# Design review of a minibinder for a Bacillota XRE family regulator

A loop tyrosine with a methionine and basic side chains nearby was the most distinctive residue of this site on an XRE family transcriptional regulator from Bacillota.

Target sequence: MVDKNFYMIYNIGIRRDKKNMGYTKFGKAIRKIMIDKDENLGDLATLMNVSTAFISSVLTGKKKVPEDWYGAICEHYNLNENERKNLYDAYCDTKTDVKIDMGGISLTGKKLALQFQRRLPELNDDDLKSIREILGEGDDGL

Starting 65-residue minibinder: SEEIEKIEKKMARNERKHKQNLDEVFENLGKMESPEEAEDTLGAIVEDYEDHHEALMKKYKKALQ

Here is the predicted structure of the unmutated complex.
């Protein structure tokens, strides 16, 4: 029913109106992966069992990235180490919070976690470097 | 050639997937939270199509050399 000319005319009109959509760093990284893997937004929506509207909202930052998406995307597309790192950096840069499960953590560890939460915005680059060295040079975060 | 044929097949797939994505949004307009949500989703679909098409056209032109 819908002919090819309708889609072409409509696409041109939409393109003008939406050319500068604000994608998060996670959204931009996903778009690059989708091109590299020959997958489009509909394929991602099917993979994640959500609508294309939900995908769009996540990639533009209107909704938070579901916690299981990073792992699922890495596994499904068989991302190599560099691809995983690039996506992880984009995912972390996009996140606004993180949850720490305090179960099984010592009292000292719990106090440190709360202190860290309060002090993290005040730490300079040298402080952050020292903390990363204590936690390990490999930031596999996985 | 075999490489050109693969690229043309991917271009056709990109066109079919684009149509499917557009059809889904139009079929579900009543379920959208707002006209703005529909416009944003269509914009993302169009940008996704254009990015894939551009990447395929680059490969196609290179393969013709």
């Amino acid at each position: 029913m819908v002919d090819k000319n309708f889609y072409m005319i409509y696409n041109i009109g939409i393109r003008r109106d939406k050319k500068n959509m604000g994608y998060t760093k996670f959204g931009k990284a996903i778009r690059k992966i989708m091109i590299d893997k020959d997958e489009n937004l509909g394929d991602l929506a099917t993979l994640m069992n959500v609508s294309t509207a939900f995908i769009s909202s996540v990639l533009t930052g209107k909704k938070k990235v579901p916690e299981d998406w990073y792992g699922a995307i890495c596994e499904h597309y068989n991302l190599n180490e560099n691809e995983r790192k690039n996506l992880y950096d984009a995912y972390c840069d996009t996140k606004t919070d993180v949850k720490i499960d305090m179960g099984g953590i010592s009292l000292t560890g719990k106090k440190l976690a709360l202190q860290f939460q309060r002090r993290l915005p005040e730490l300079n680059d040298d402080d952050l470097k020292s903390i990363r060295e204590i936690l390990g040079e490999g930031d596999d975060g996985l | 050639s075999e490489e050109i044929e693969k690229i043309e097949k991917k271009m056709a797939r990109n066109e079919r997937k684009h149509k499917q994505n557009l059809d889904e949004v139009f079929e579900n307009l009543g379920k959208m939270e707002s006209p703005e949500e529909a416009e944003d989703t269509l914009g993302a679909i169009v940008e996704d199509y254009e990015d894939h098409h551009e990447a395929l056209m680059k490969k196609y032109k290179k393969a013709l050399q």

The binder began as two helices. The second presented acidic side chains to target Tyr23, Arg31 and Lys62, while the first lay against the target's N-terminal helix and the region around Asp38. None of these binders was made or assayed, so all structures and outcomes are computed. Each step mutated the parent sequence, meaning the best design up to that point.

Step 1. Mutating glutamate 15 to tyrosine and glutamate 47 to aspartate gave a design that ranked higher than the start. Position 15 made no lasting contact with either side chain. Asp47, on the second helix, kept the hydrogen bond to target Tyr23 but gave up Met21 and the Arg31 salt bridge. Binder Asp40 gained a backbone hydrogen bond to target Ser56. The contacts did not clearly explain the gain, and both mutations were carried forward.

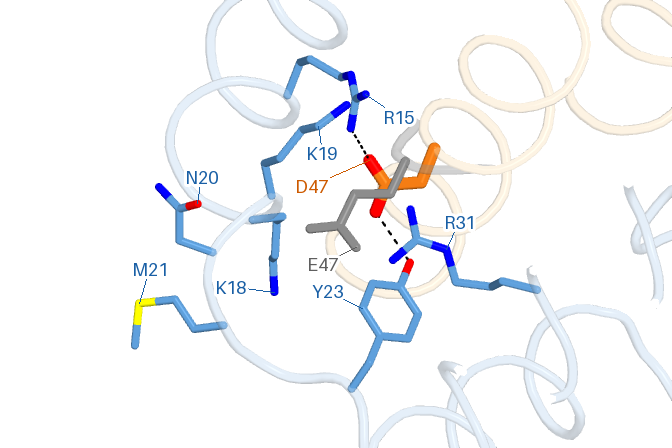
Glutamate 47 to aspartate, with the old side chain gray, the new one orange and target residues, including Met21, Tyr23 and Arg31, blue. In every panel, a dashed line is a polar contact in that particular model; some don't hold up in repeat predictions, and the text doesn't count them.

Step 2. Changing asparagine 21 to leucine was predicted to improve binding. On the first helix, the asparagine had only grazed target Asn40 and Gly42, whereas leucine rested against Gly42. Glycine leaves its backbone exposed, and a nonpolar side chain probably covered that surface better. Leu21 joined the parent sequence.

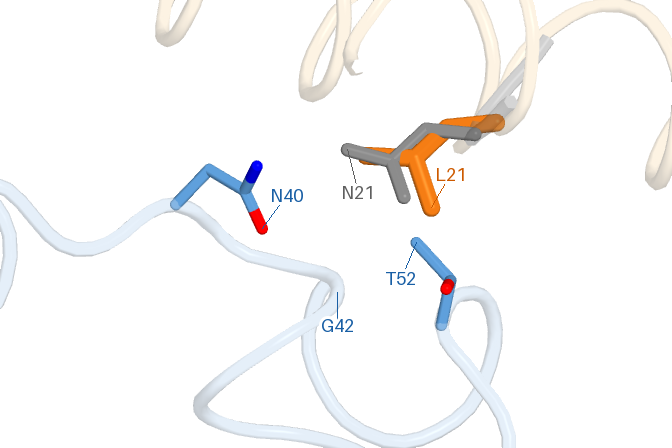
Asparagine 21 to leucine, beside target Asn40, Gly42 and Thr52.

Step 3. Aspartate 23 to glutamate with glycine 43 to phenylalanine scored above the parent sequence. Where glycine had hardly reached the target, Phe43 extended from the second helix to Ile12, Arg15, Arg16, Lys19 and Met21. Position 23 lost a hydrogen bond to target Asn5 but escaped the like charge of Asp3. Burial of the ring among nonpolar groups and the stems of basic side chains plausibly helped, although this step isolated neither mutation. Both were kept.

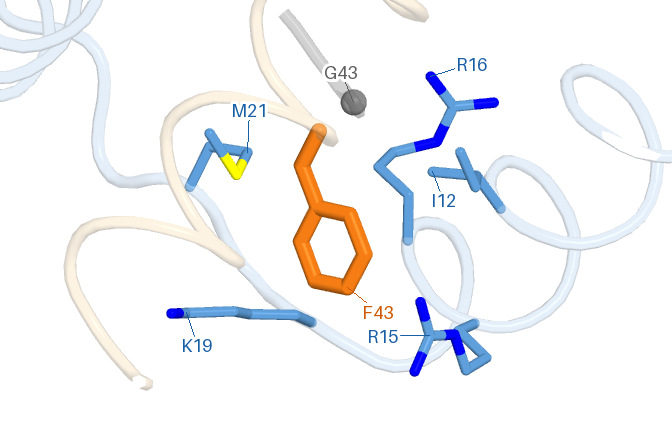
Glycine 43 to phenylalanine, among target Ile12, Arg15, Arg16, Lys19 and Met21.

Step 4. The mutation of aspartate 47 to threonine ranked lower. In the parent sequence, Asp47 now formed a salt bridge with target Arg16 as well as its hydrogen bond to Tyr23. Neutral threonine made neither, and the binder shifted on the target, suggesting that the carboxylate helped position it.

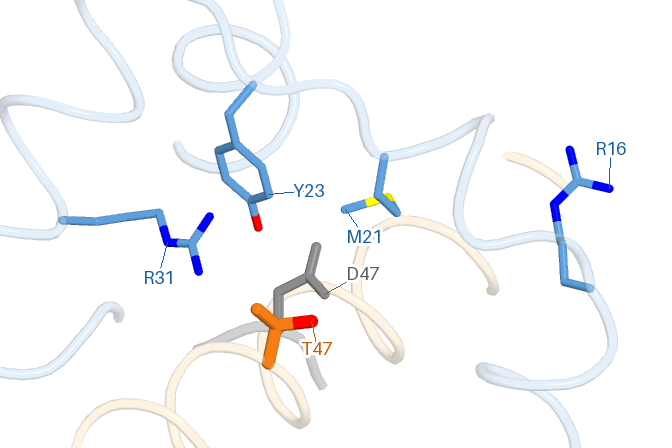
Aspartate 47 to threonine, near target Arg16, Tyr23 and Arg31.

Step 5. Histidine 52 to arginine was inferior by the score. Histidine had lain against target Asp38 and Glu39, hydrogen bonding to the Glu39 backbone. Arginine kept that bond and reached Met34, Ile35 and Asn40, but left Asp38. These contacts offered no clear reason for the decline.

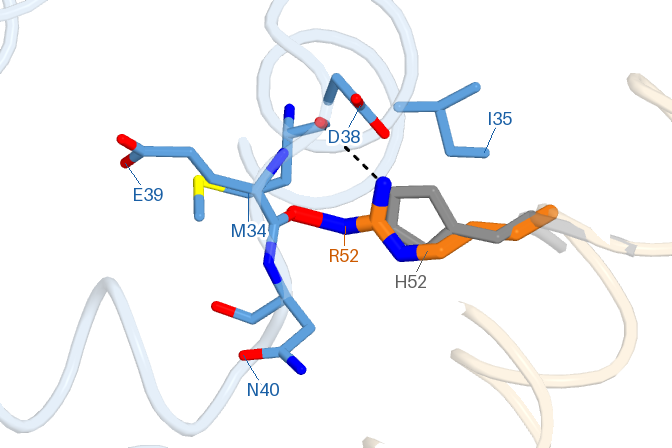
Histidine 52 to arginine, with target Met34, Ile35, Asp38 and Glu39.

Step 6. Together, aspartate 40 to glutamate and threonine 41 to isoleucine ranked far worse. Glu40 retained the salt bridge to target Lys62 but lost the one to target Lys19 and the backbone hydrogen bond to Ser56. Ile41 kept target Ala53 and lost Thr52. The larger side chains may have fitted this patch poorly, though their effects could not be separated.

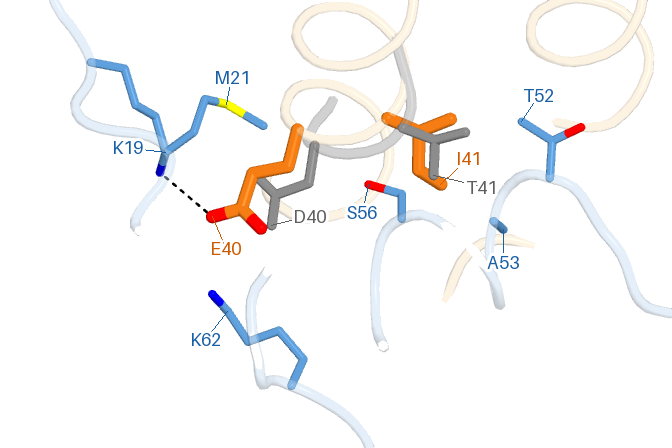
Aspartate 40 to glutamate and threonine 41 to isoleucine, facing target Lys19, Thr52, Ala53, Ser56 and Lys62.

Step 7. Alanine 44 to glycine left the ranking about the same. Both residues only skimmed target Met21, Tyr23, Leu41 and Ser56, so the methyl group apparently contributed little. The parent sequence kept alanine.

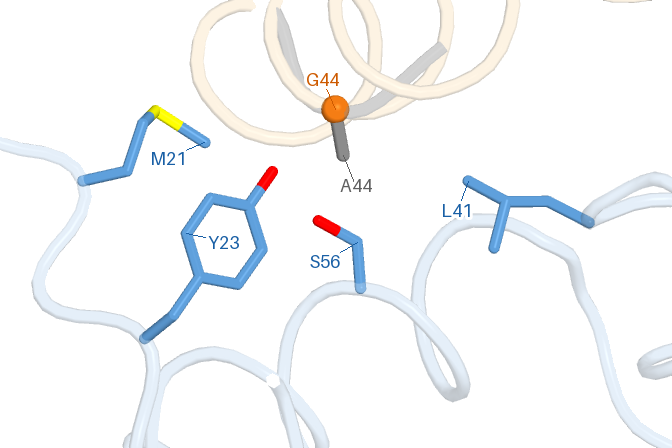
Alanine 44 to glycine, opposite target Met21, Tyr23, Leu41 and Ser56.

Step 8. Lysine 19 to arginine with glutamate 37 to aspartate scored roughly level with the parent sequence. Binder Arg19 kept target Asn5 and added Met8, while the shorter Asp37 lost target Ala53. The changes may have been minor or offsetting, and neither was kept.

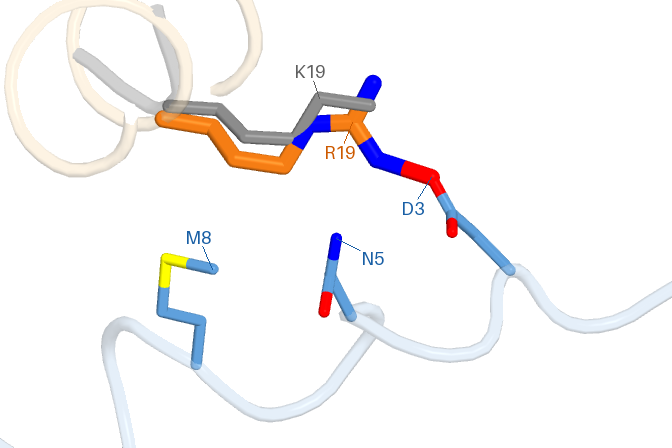
Binder lysine 19 to arginine, near target Asp3, Asn5 and Met8.

Step 9. Combining alanine 44 to leucine with aspartate 48 to tryptophan was predicted to impair binding. Leu44 pressed against target Tyr23, Leu41, Ser56 and Thr60. Trp48 spread onto target residues including Met34, Ile35 and Leu59, but lacked the aspartate's hydrogen bond to the Leu41 backbone. The binder moved, and its Tyr15 lost target Phe6 and Ile9. The added bulk probably bought local contact at the expense of overall fit.

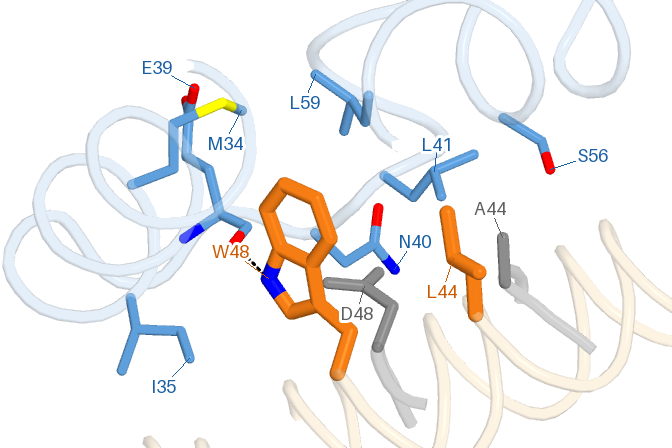
Alanine 44 to leucine and aspartate 48 to tryptophan, with target Met34, Ile35, Leu41, Ser56 and Leu59.

Step 10. With lysine 19 to tyrosine and aspartate 51 to glutamate, the ranking was essentially unchanged. Tyr19 added contact with target Met8, as arginine had. Glu51 preserved the salt bridge to target Arg31 and the packing against Ile35, suggesting that either acid could serve. The parent sequence stayed as it was.

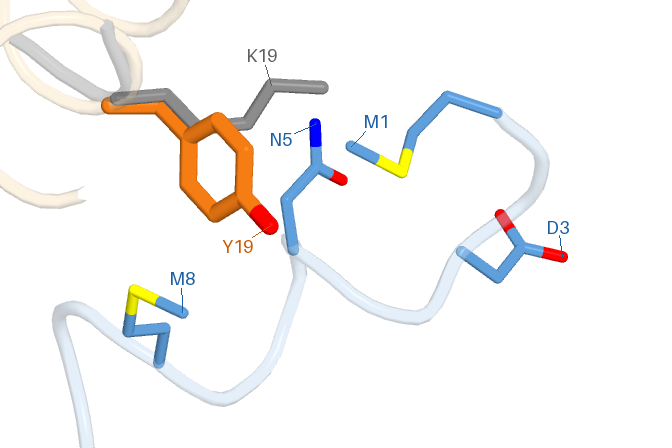
Binder lysine 19 to tyrosine, beside target Asp3, Asn5 and Met8.

Step 11. Glutamate 36 to threonine scored on a par with the parent sequence and was not adopted. Glutamate had only brushed target Lys19, and threonine made no persistent contact, as would be expected at the rim of an interface.

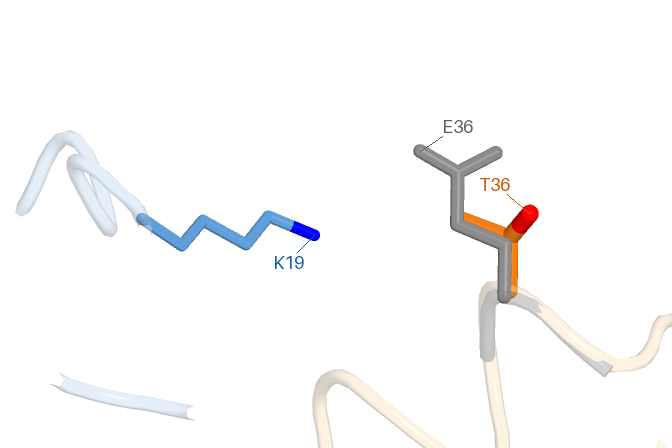
Glutamate 36 to threonine, near target Lys19.

Step 12. Reverting phenylalanine 43 to glycine and aspartate 47 to glutamate ranked lower. The ring's packing against target Ile12, Arg15, Arg16, Lys19 and Met21 disappeared. Glu47 still hydrogen bonded to target Tyr23 but did not pair with Arg16. Either loss could have contributed.

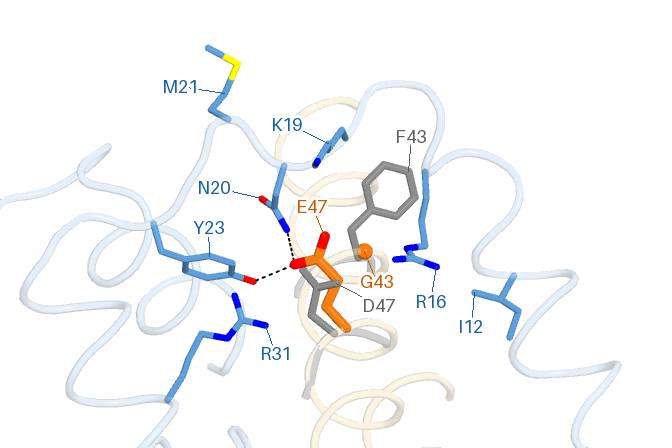
Phenylalanine 43 to glycine and aspartate 47 to glutamate, with target Ile12, Arg16, Met21 and Tyr23.

Step 13. Tyrosine 15 to glutamine made little difference to the ranking. In the parent sequence, Tyr15 had come to touch target Asp3, Asn5, Phe6 and Ile9, with hydrogen bonds to all but Ile9. Glutamine kept only the packing against Phe6, while binder Lys19 and Glu23 picked up target Met8. The tyrosine's contacts thus seemed replaceable, although it remained in the parent sequence.

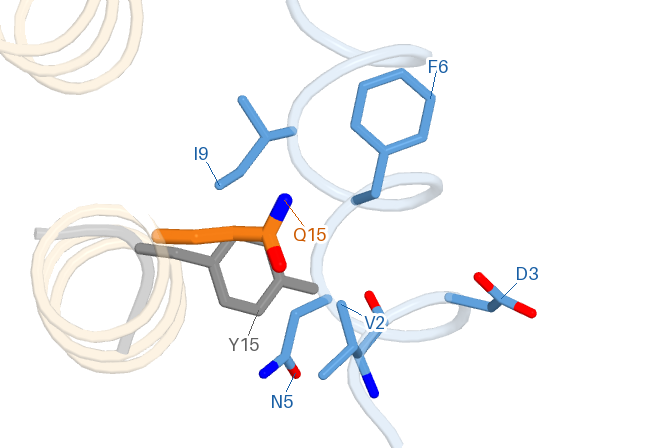
Tyrosine 15 to glutamine, alongside target Asp3, Asn5, Phe6 and Ile9.

Step 14. Phenylalanine 43 to leucine with aspartate 47 to glutamate scored below the parent sequence. Leucine reached target Lys19 and Met21 but not Ile12, Arg15 or Arg16, and Glu47 again bonded to Tyr23 without the Arg16 salt bridge. Leucine appeared to fill the ring's space only partly, but its share of the loss was not isolated.

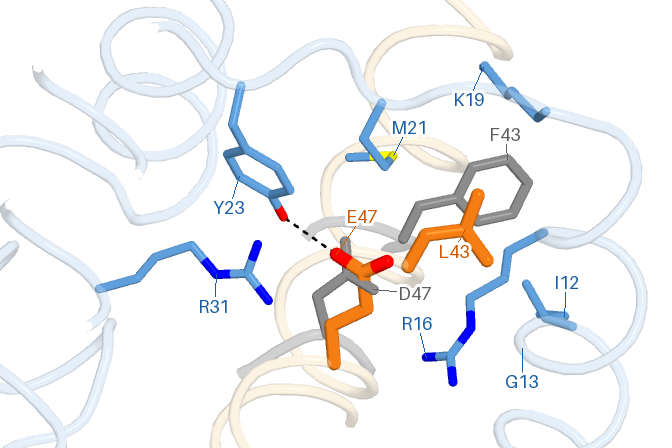
Phenylalanine 43 to leucine and aspartate 47 to glutamate, among target Ile12, Arg16, Lys19, Met21 and Tyr23.

Step 15. The pairing of leucine 21 to alanine and glutamate 39 to isoleucine ranked worse. Ala21 no longer reached target Gly42. Binder Glu39 had made only glancing contact with target Lys19, and isoleucine found no stable partner. Uncovering Gly42 was a plausible cause, in line with step 2, though removing the acid may also have mattered.

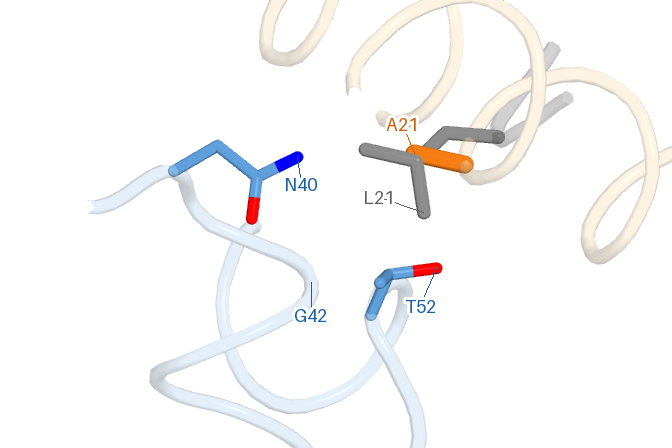
Leucine 21 to alanine, opposite target Asn40, Gly42 and Thr52.

Step 16. Alanine 44 to glutamine with histidine 52 to threonine was far inferior by the score. Gln44 met target Tyr23 and Leu41 and hydrogen bonded to Ser56, while binder Asp40 lost its own bond to that serine. Thr52 gave up the histidine's contacts with target Asp38 and Glu39. Crowding at position 44, insufficient reach at 52, or both could have been responsible.

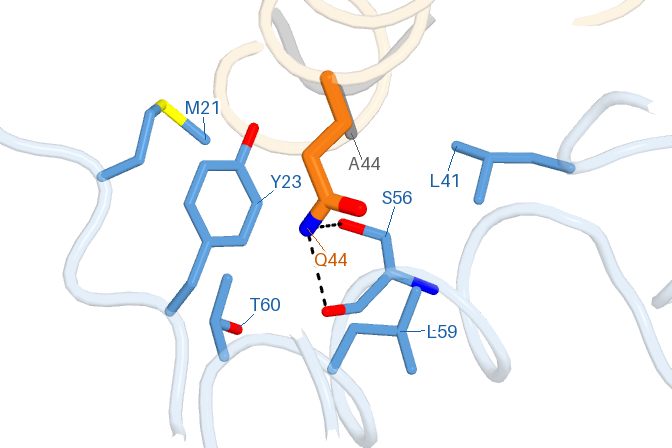
Alanine 44 to glutamine, facing target Tyr23, Leu41 and Ser56.

Step 17. Mutating aspartate 40 to arginine and histidine 52 to tryptophan was predicted to impair binding. Trp52 preserved the histidine's contacts and added target Ile35. Arg40 hydrogen bonded to target Ser57 but forfeited the salt bridges to Lys19 and Lys62. A positive charge beside those lysines was a likely liability, although tryptophan was not tried alone.

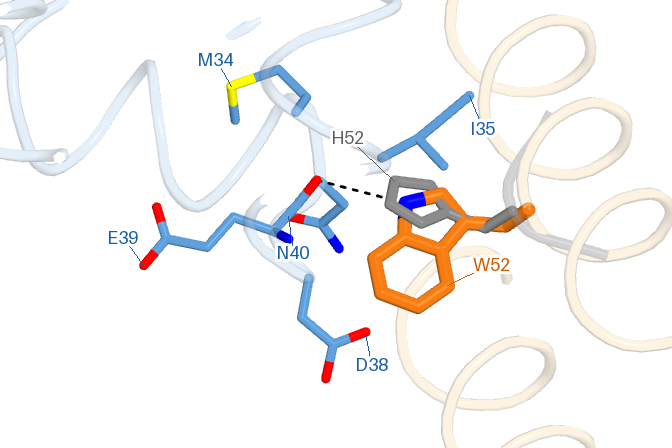
Histidine 52 to tryptophan, beside target Ile35, Asp38 and Glu39.

Step 18. Aspartate 47 to glutamate with lysine 61 to glutamate ranked lower. Glu47 once more held target Tyr23 and lost Arg16, while binder position 61 had no regular target contact in either form. This pointed to a preference for the shorter acid at 47, though an indirect effect of the charge reversal remained possible.

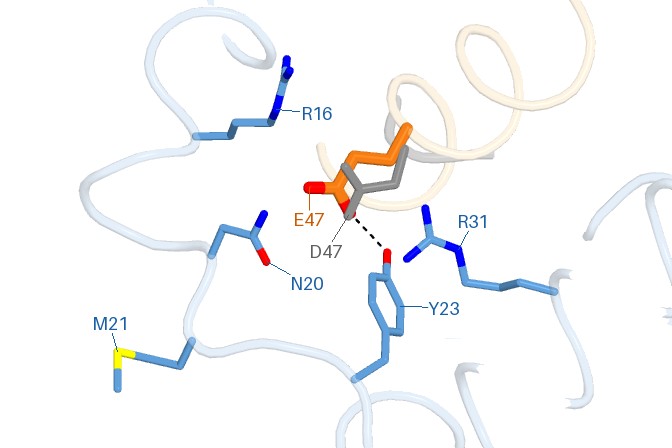
Aspartate 47 to glutamate, near target Arg16, Met21, Tyr23 and Arg31.

The best design overall came from step 3. It carried Tyr15, Leu21, Glu23, Phe43 and Asp47, ranked far higher than the start, and had a confidently predicted interface.

Final sequence: SEEIEKIEKKMARNYRKHKQLLEEVFENLGKMESPEEAEDTLFAIVDDYEDHHEALMKKYKKALQ

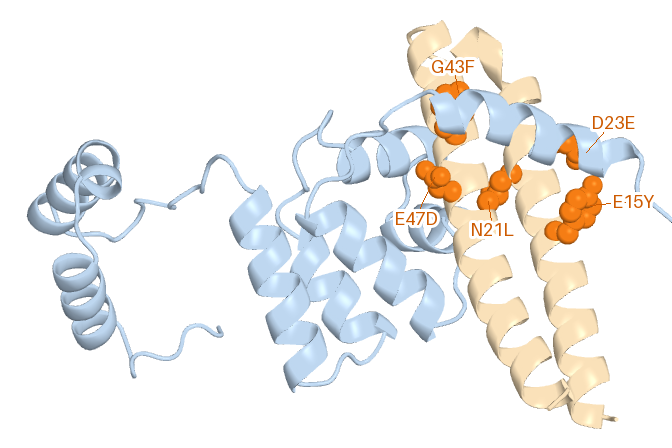
The final complex, with the target pale blue, the binder pale orange and side chains that differ from the start as orange spheres.

The predictions favored an interface carried mainly by the binder's second helix. At its center were an aromatic ring at position 43, between target Ile12, Arg16 and Met21, and aspartate at 47, linking target Arg16 and Tyr23. Around them, the preferred design kept Asp40 for target Lys19 and Lys62, Thr41 for Thr52 and Ala53, Asp48 for the Leu41 backbone, an acid at 51 for Arg31, and His52 for Asp38 and Glu39. On the first helix, leucine at 21 was favored against target Gly42. Binder positions 15, 19, 36 and 37 tolerated the substitutions tried.

The predictions argued against threonine at 47 and arginine at 52. With less certainty, because the evidence came from paired mutations, they also disfavored shrinking 21 or 43, lengthening the acids at 40 and 47, reversing the charge at 40, and adding bulk at 44 or 48, even where that bulk touched more of the target.